Designing a minibinder for PilZ

The target is the type IV pilus assembly protein PilZ from Psychromonas: MIIGQDERRLFHRMAIESTVKIILNEQEYQGICKDLSSTGMSVRLTDNIVQHGDKIEIKLGEEGSRFPPFSANATVVRMSEHDDHYMAALELTAVT

The starting design is a 63-residue minibinder: QPEPLYAVELPSGEVVELTEQQLRISRDALYYAIGFAKSEKERRFYENLLKQVEKLIEEIEAQ

In silico complex, binder last:
Amino acid sequence: MIIGQDERRLFHRMAIESTVKIILNEQEYQGICKDLSSTGMSVRLTDNIVQHGDKIEIKLGEEGSRFPPFSANATVVRMSEHDDHYMAALELTAVT
Amino acid sequence: QPEPLYAVELPSGEVVELTEQQLRISRDALYYAIGFAKSEKERRFYENLLKQVEKLIEEIEAQ
């Protein structure tokens, strides 16, 4: 049974775990998408490759994936440093 | 003219208003969420939302 606060969290922050490709200034990087919503995505990165305000393209579900391909333009809203990784919070601006 | 918003209703009764683009993002996100659901309750939650979102997109495309 799902109750109110959990429903809000589930819809606004859909937990997934999928390799994501980030394209920044024609350079390609790889990360792990940890959640997705109608407006945003969070991505785990091993290196500090993006910063607040960066405009990027993201891609999920490349060839051979059991999931449909998903591609979007995004803006980096925030980078958070953790002990052994970084988390990028992204605002999705357009599906491509 | 202001961009139209479309209502998605959670089982709690909460209404989330989305643009067409947010609906299309949600459709793709929901496919992923169903695949990663940790329980049958969670999967049904996402499947119900996907039905709503797909219906709204179909209505938009029928215009």

The site includes a helical stretch of the target bearing Glu7, Arg8, Leu10 and Phe11, loop residues such as Met14, Ile16, Ser38 and Phe67, and strand residues such as Leu36, Phe70 and Leu92. The binder meets it with two helices, two strands and a loop. All structures and binding effects here are computed predictions, not laboratory measurements. Every swap is made in the binder.

True or false: does swapping tyrosine 32 to valine, in the first helix, strengthen binding? Result: false, predicted binding gets weaker. Tyr32 rests against the target's Ile16, Ser18, Leu60 and Phe67 and hydrogen bonds to the backbone of Gly61 and Pro68. The valine candidate has no reliable pose, but such a short side chain probably cannot span this surface. The starting design remains the best so far.

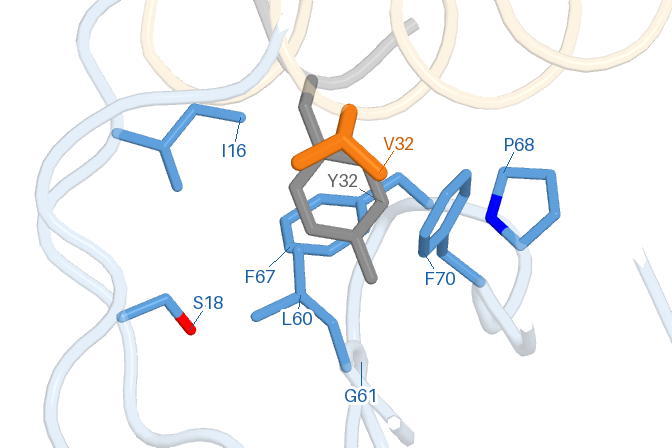
Tyrosine 32 to valine near the target's Ile16, Leu60 and Phe67, with the old side chain gray, the new one orange and target residues blue. The close-ups each come from a single predicted structure, whose polar contacts are dashed; the text goes by what most predictions agree on, which may be fewer bonds.

Does swapping tyrosine 32 to histidine compromise binding? Result: yes, it is predicted to weaken. Again the complex cannot be modelled with confidence. Histidine keeps a ring, but a smaller, more polar one, which plausibly suits the target's greasy Ile16, Leu60 and Phe67 less well. Tyr32 stays.

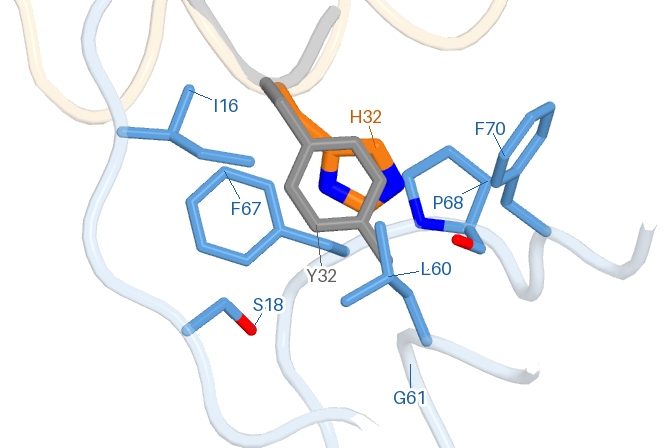
Tyrosine 32 to histidine, laid onto the earlier design's pose, near the target's Ile16, Gly61 and Phe67.

Does swapping aspartate 28 to threonine, in the first helix, strengthen, weaken or preserve binding? Result: it strengthens it, by this estimate. Both residues lie against the target's Phe70, where an uncharged side chain with a methyl group is probably a better neighbour than a carboxylate. The binder's Gly35 also gains a backbone hydrogen bond to the target's Arg66, while Tyr32 loses its bond to Pro68. This becomes the best design so far.

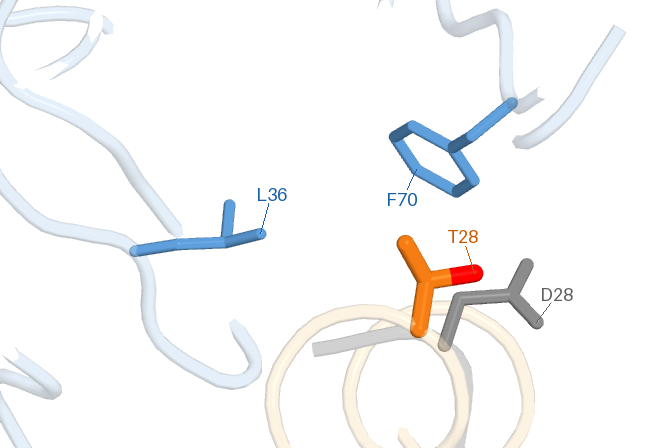
Aspartate 28 to threonine beside the target's Leu36 and Phe70.

After swapping lysine 41 to tryptophan, in the second helix, how does the candidate compare with the best design so far? Result: it is predicted to bind comparably. Lysine touches the target's Met1 and Ile2, whereas tryptophan leans on its Leu10. One contact patch seems to be traded for another, and the swap is not kept.

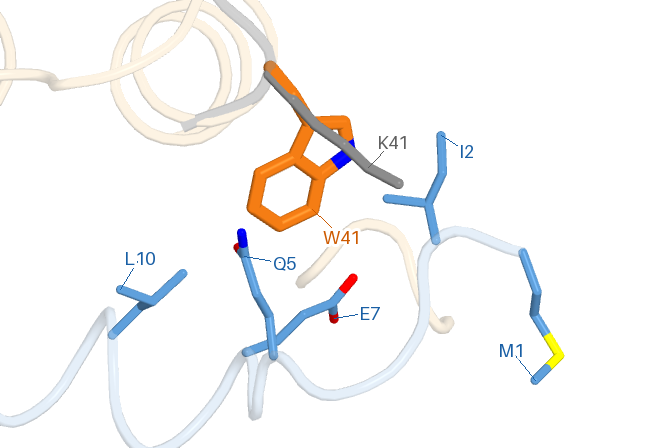
Lysine 41 to tryptophan near the target's Met1, Ile2 and Leu10.

True or false: does swapping isoleucine 25 to proline and serine 26 to threonine, both in the first helix, strengthen binding? Result: false, predicted binding gets much weaker. Ile25 nestles against the target's Ser38, Phe70 and Leu92, while proline reaches Ser38 and Val95. Thr26 settles against the target's Phe11, but the binder's Gln21 loses its hydrogen bond to Val95. Proline tends to disrupt helices and is the likelier culprit, though the pair is not separated. Both swaps are dropped.

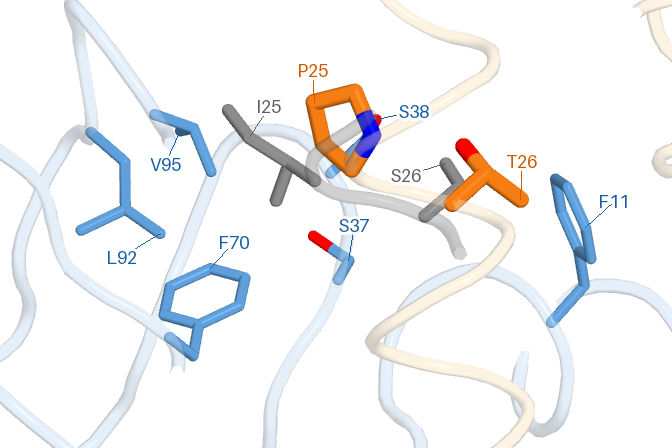
Isoleucine 25 to proline and serine 26 to threonine near the target's Phe11, Ser38 and Leu92.

Does swapping tyrosine 32 to leucine compromise binding? Result: yes, the modelled binding is weaker. Leucine keeps contact with the target's Ile16 and Phe67 but gives up Ser18, Leu60 and the hydrogen bond to Gly61. The bond from the binder's Gly35 to Arg66 goes too. Hydrophobicity alone appears insufficient here, so tyrosine is retained.

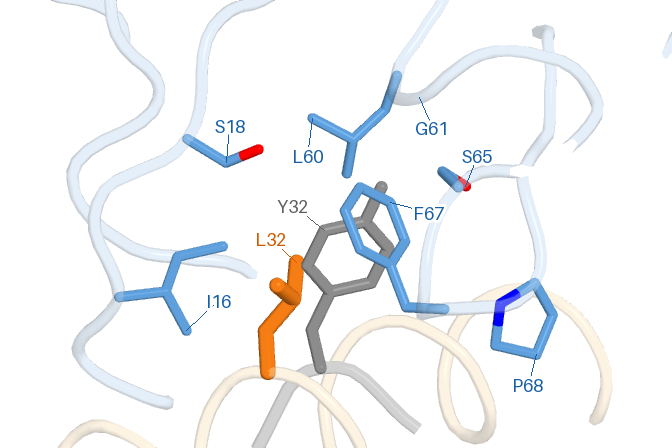
Tyrosine 32 to leucine among the target's Ile16, Leu60, Gly61 and Phe67.

Does swapping leucine 10 to methionine, in the first strand, strengthen, weaken or preserve binding? Result: it preserves it, by this estimate. The binder's Leu10 touches the target's Glu7 and Phe11, and methionine keeps only Glu7. The two side chains are similarly large and nonpolar, which may explain the tolerance. The swap is set aside.

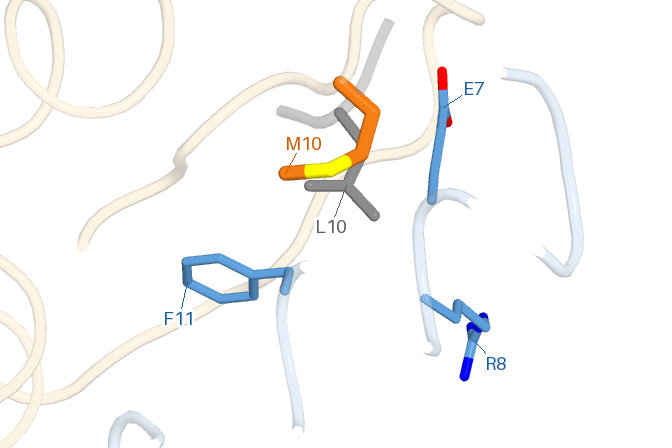
Leucine 10 to methionine near the target's Glu7, Arg8 and Phe11.

After swapping arginine 24 to tyrosine and serine 26 to threonine, both in the first helix, how does the candidate compare? Result: it is predicted to bind far better than the best design so far. Threonine's extra methyl group may be what turns a glancing touch on the target's Phe11 into real packing. Tyr24, like the arginine, only grazes the target's Phe70 and Val95. These modest changes do not fully explain so large a gain, and neither swap can claim it alone. Both are carried forward.

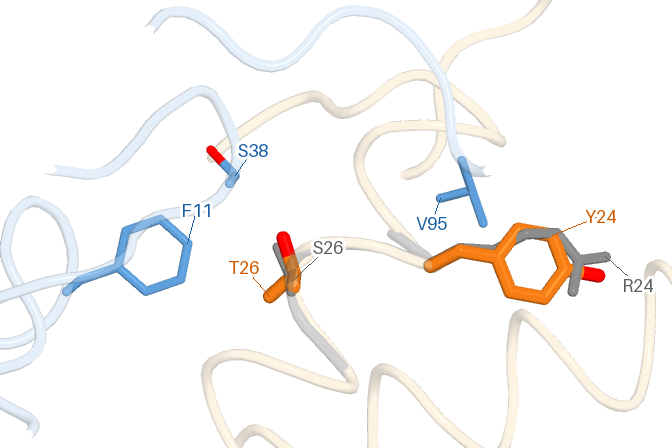
Arginine 24 to tyrosine and serine 26 to threonine near the target's Phe11, Ser38 and Val95.

True or false: does swapping tyrosine 32 to phenylalanine and leucine 49 to tryptophan strengthen binding? Result: false, predicted binding falls sharply. No trustworthy pose emerges. Phenylalanine lacks the hydroxyl that probably bonds to the target's Gly61, and tryptophan may be too bulky where Leu49, in the second helix, meets the target's Phe11. Either could be responsible, and neither is kept.

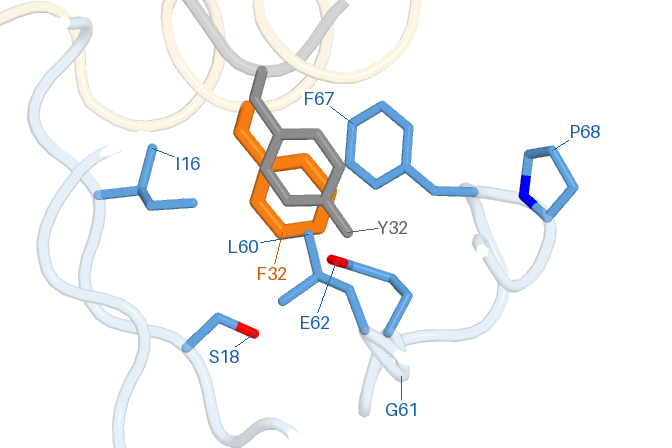
Tyrosine 32 to phenylalanine near the target's Leu60, Gly61 and Phe67.

Does swapping glutamine 21 to glycine and tyrosine 46 to aspartate compromise binding? Result: yes, severely, according to the prediction. Gln21, in the first helix, touches the target's Ala94 and hydrogen bonds to the Val95 backbone. Tyr46, in the second, covers the target's Leu10 and Met14 and bonds to the backbone of that leucine. The candidate's pose is uncertain, but removing one side chain and putting a short, charged one by a nonpolar patch could both hurt. The pair is discarded.

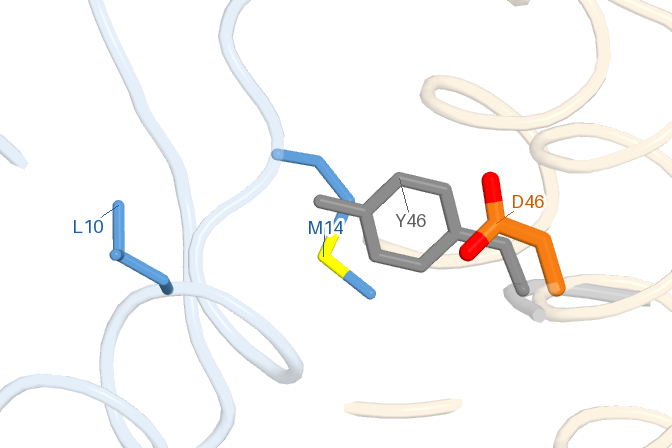
Tyrosine 46 to aspartate beside the target's Leu10 and Met14.

Does swapping glutamine 21 to leucine strengthen, weaken or preserve binding? Result: it strengthens it, by this estimate. Leucine gives up the hydrogen bond to the target's Val95 and lies across Thr93 and Ala94. Elsewhere, the binder's Tyr32 picks up the target's Leu36, while Ile25 loses Phe70. Nonpolar coverage of this strand seems worth more than the polar bond. This is now the best design so far.

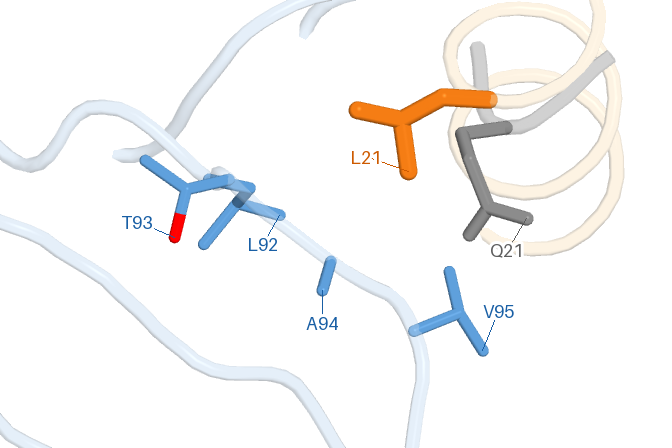
Glutamine 21 to leucine along the target's Thr93, Ala94 and Val95.

After swapping serine 12 to alanine, in the loop between the strands, how does the candidate compare with the best design so far? Result: its computed binding is about the same. Ser12 hydrogen bonds to the target's Glu7 through both backbone and side chain. Alanine keeps the backbone bond, suggesting that the hydroxyl adds little. Serine stays in place.

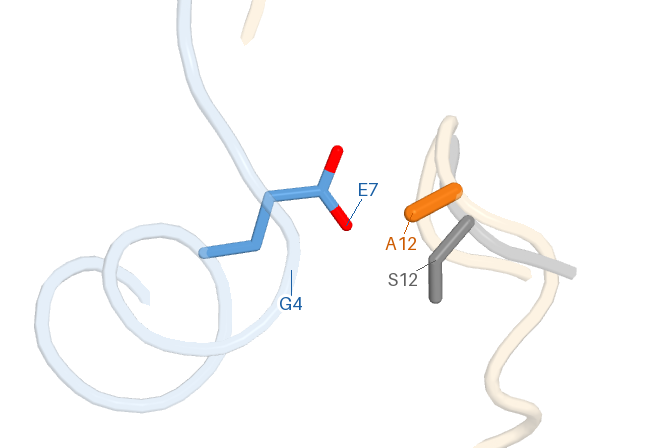
Serine 12 to alanine near the target's Gly4 and Glu7.

True or false: does swapping lysine 41 to arginine strengthen binding? Result: false, predicted binding is essentially unchanged. In the current design Lys41 has no lasting contact with the target, and arginine finds none either. Together with the tryptophan candidate, this suggests a permissive position at the rim. Lysine is retained.

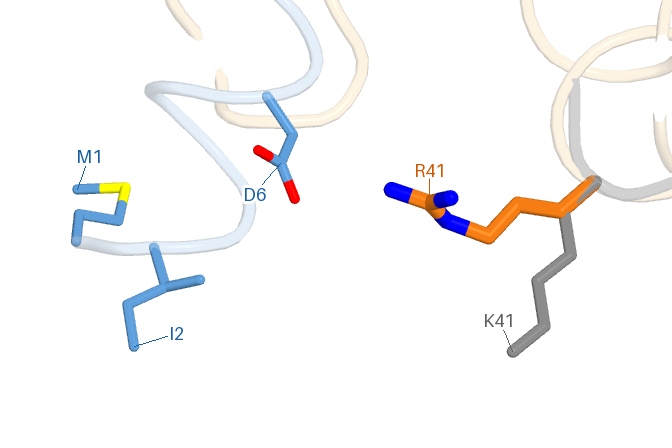
Lysine 41 to arginine near the target's Met1, Ile2 and Asp6.

Does swapping glutamine 22 to isoleucine, in the first helix, compromise binding? Result: yes, the predicted loss is large. Gln22 lies against the target's Ser38 and Thr39, while isoleucine reaches only Ser38, and the binder's Tyr32 loses the target's Leu36. A long polar side chain may suit these hydroxyl-bearing loop residues better than a branched, greasy one, though the contacts only partly explain the drop. The swap is rejected.

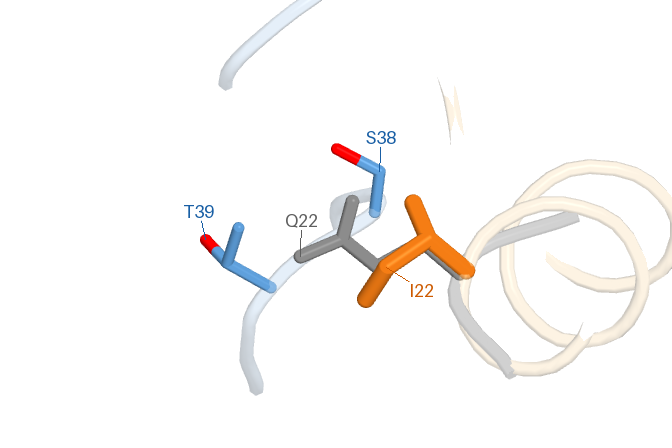
Glutamine 22 to isoleucine beside the target's Ser38 and Thr39.

Does swapping isoleucine 25 to asparagine and alanine 29 to valine, a helical turn apart, strengthen, weaken or preserve binding? Result: it weakens it greatly, by this estimate. The candidate cannot be placed reliably. Asparagine would bring a polar amide to where Ile25 meets the target's Ser38 and Leu92, and valine may crowd the spot where Ala29 fits against its Met14 and Leu36. Their shares of the loss are unknown, and both are dropped.

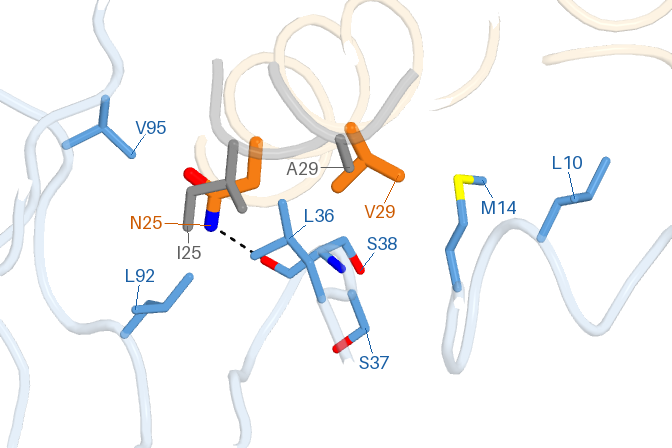
Isoleucine 25 to asparagine and alanine 29 to valine near the target's Met14, Leu36 and Leu92.

After swapping leucine 18 to asparagine, in the second strand, how does the candidate compare with the best design so far? Result: it is predicted to bind far worse. Leu18 only brushes the target's Phe11 and Ser38, and asparagine brushes Phe11, so direct contacts explain little. Farther away, the binder's Tyr32 and Glu42 lose the target's Leu36 and Leu10, respectively. Leucine may help support the binder's own fold, and it stays.

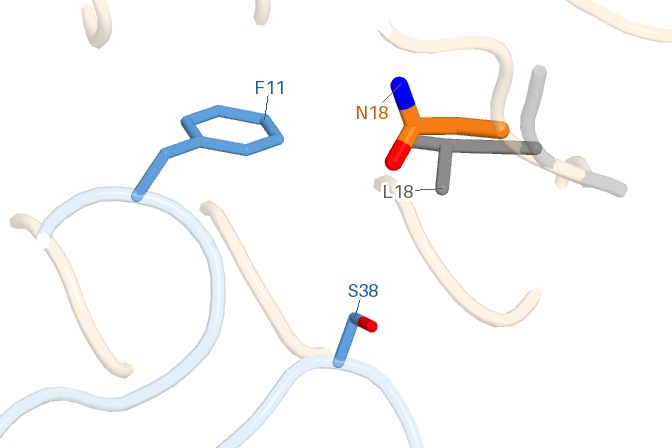
Leucine 18 to asparagine near the target's Phe11 and Ser38.

The best design overall carries glutamine 21 to leucine, arginine 24 to tyrosine, serine 26 to threonine and aspartate 28 to threonine, all in the first helix. It has a confidently modelled interface and is predicted to bind far better than the start.

Its sequence is: QPEPLYAVELPSGEVVELTELQLYITRTALYYAIGFAKSEKERRFYENLLKQVEKLIEEIEAQ

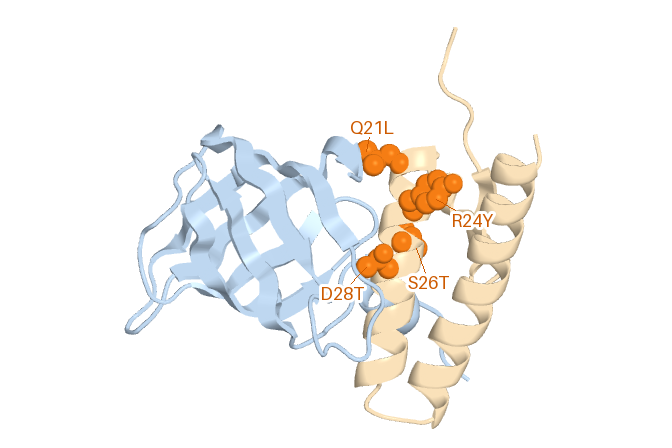
The whole final complex, with the target pale blue, the binder pale orange and side chains that differ from the start as orange spheres.

For this target, the predictions favor a first helix that lays uncharged side chains on the nonpolar patches. They prefer tyrosine at binder position 32, spanning the target's Ile16, Leu60 and Phe67 and bonding to Gly61, leucine at 21 over Thr93 and Ala94, and threonine at 28 against Phe70. Tyr24 and Thr26 are favored as a pair. The binder's Ile25, small Ala29, Tyr46 and Leu49 also look worth keeping, although each is only changed alongside another residue. Positions 10, 12 and 41 tolerate the swaps tried.

The predictions argue against smaller side chains at 32, isoleucine in place of the polar Gln22 and asparagine in place of Leu18, despite its slight contact with the target. More tentatively, they warn against proline within the first helix and short polar or charged residues at 25 and 46.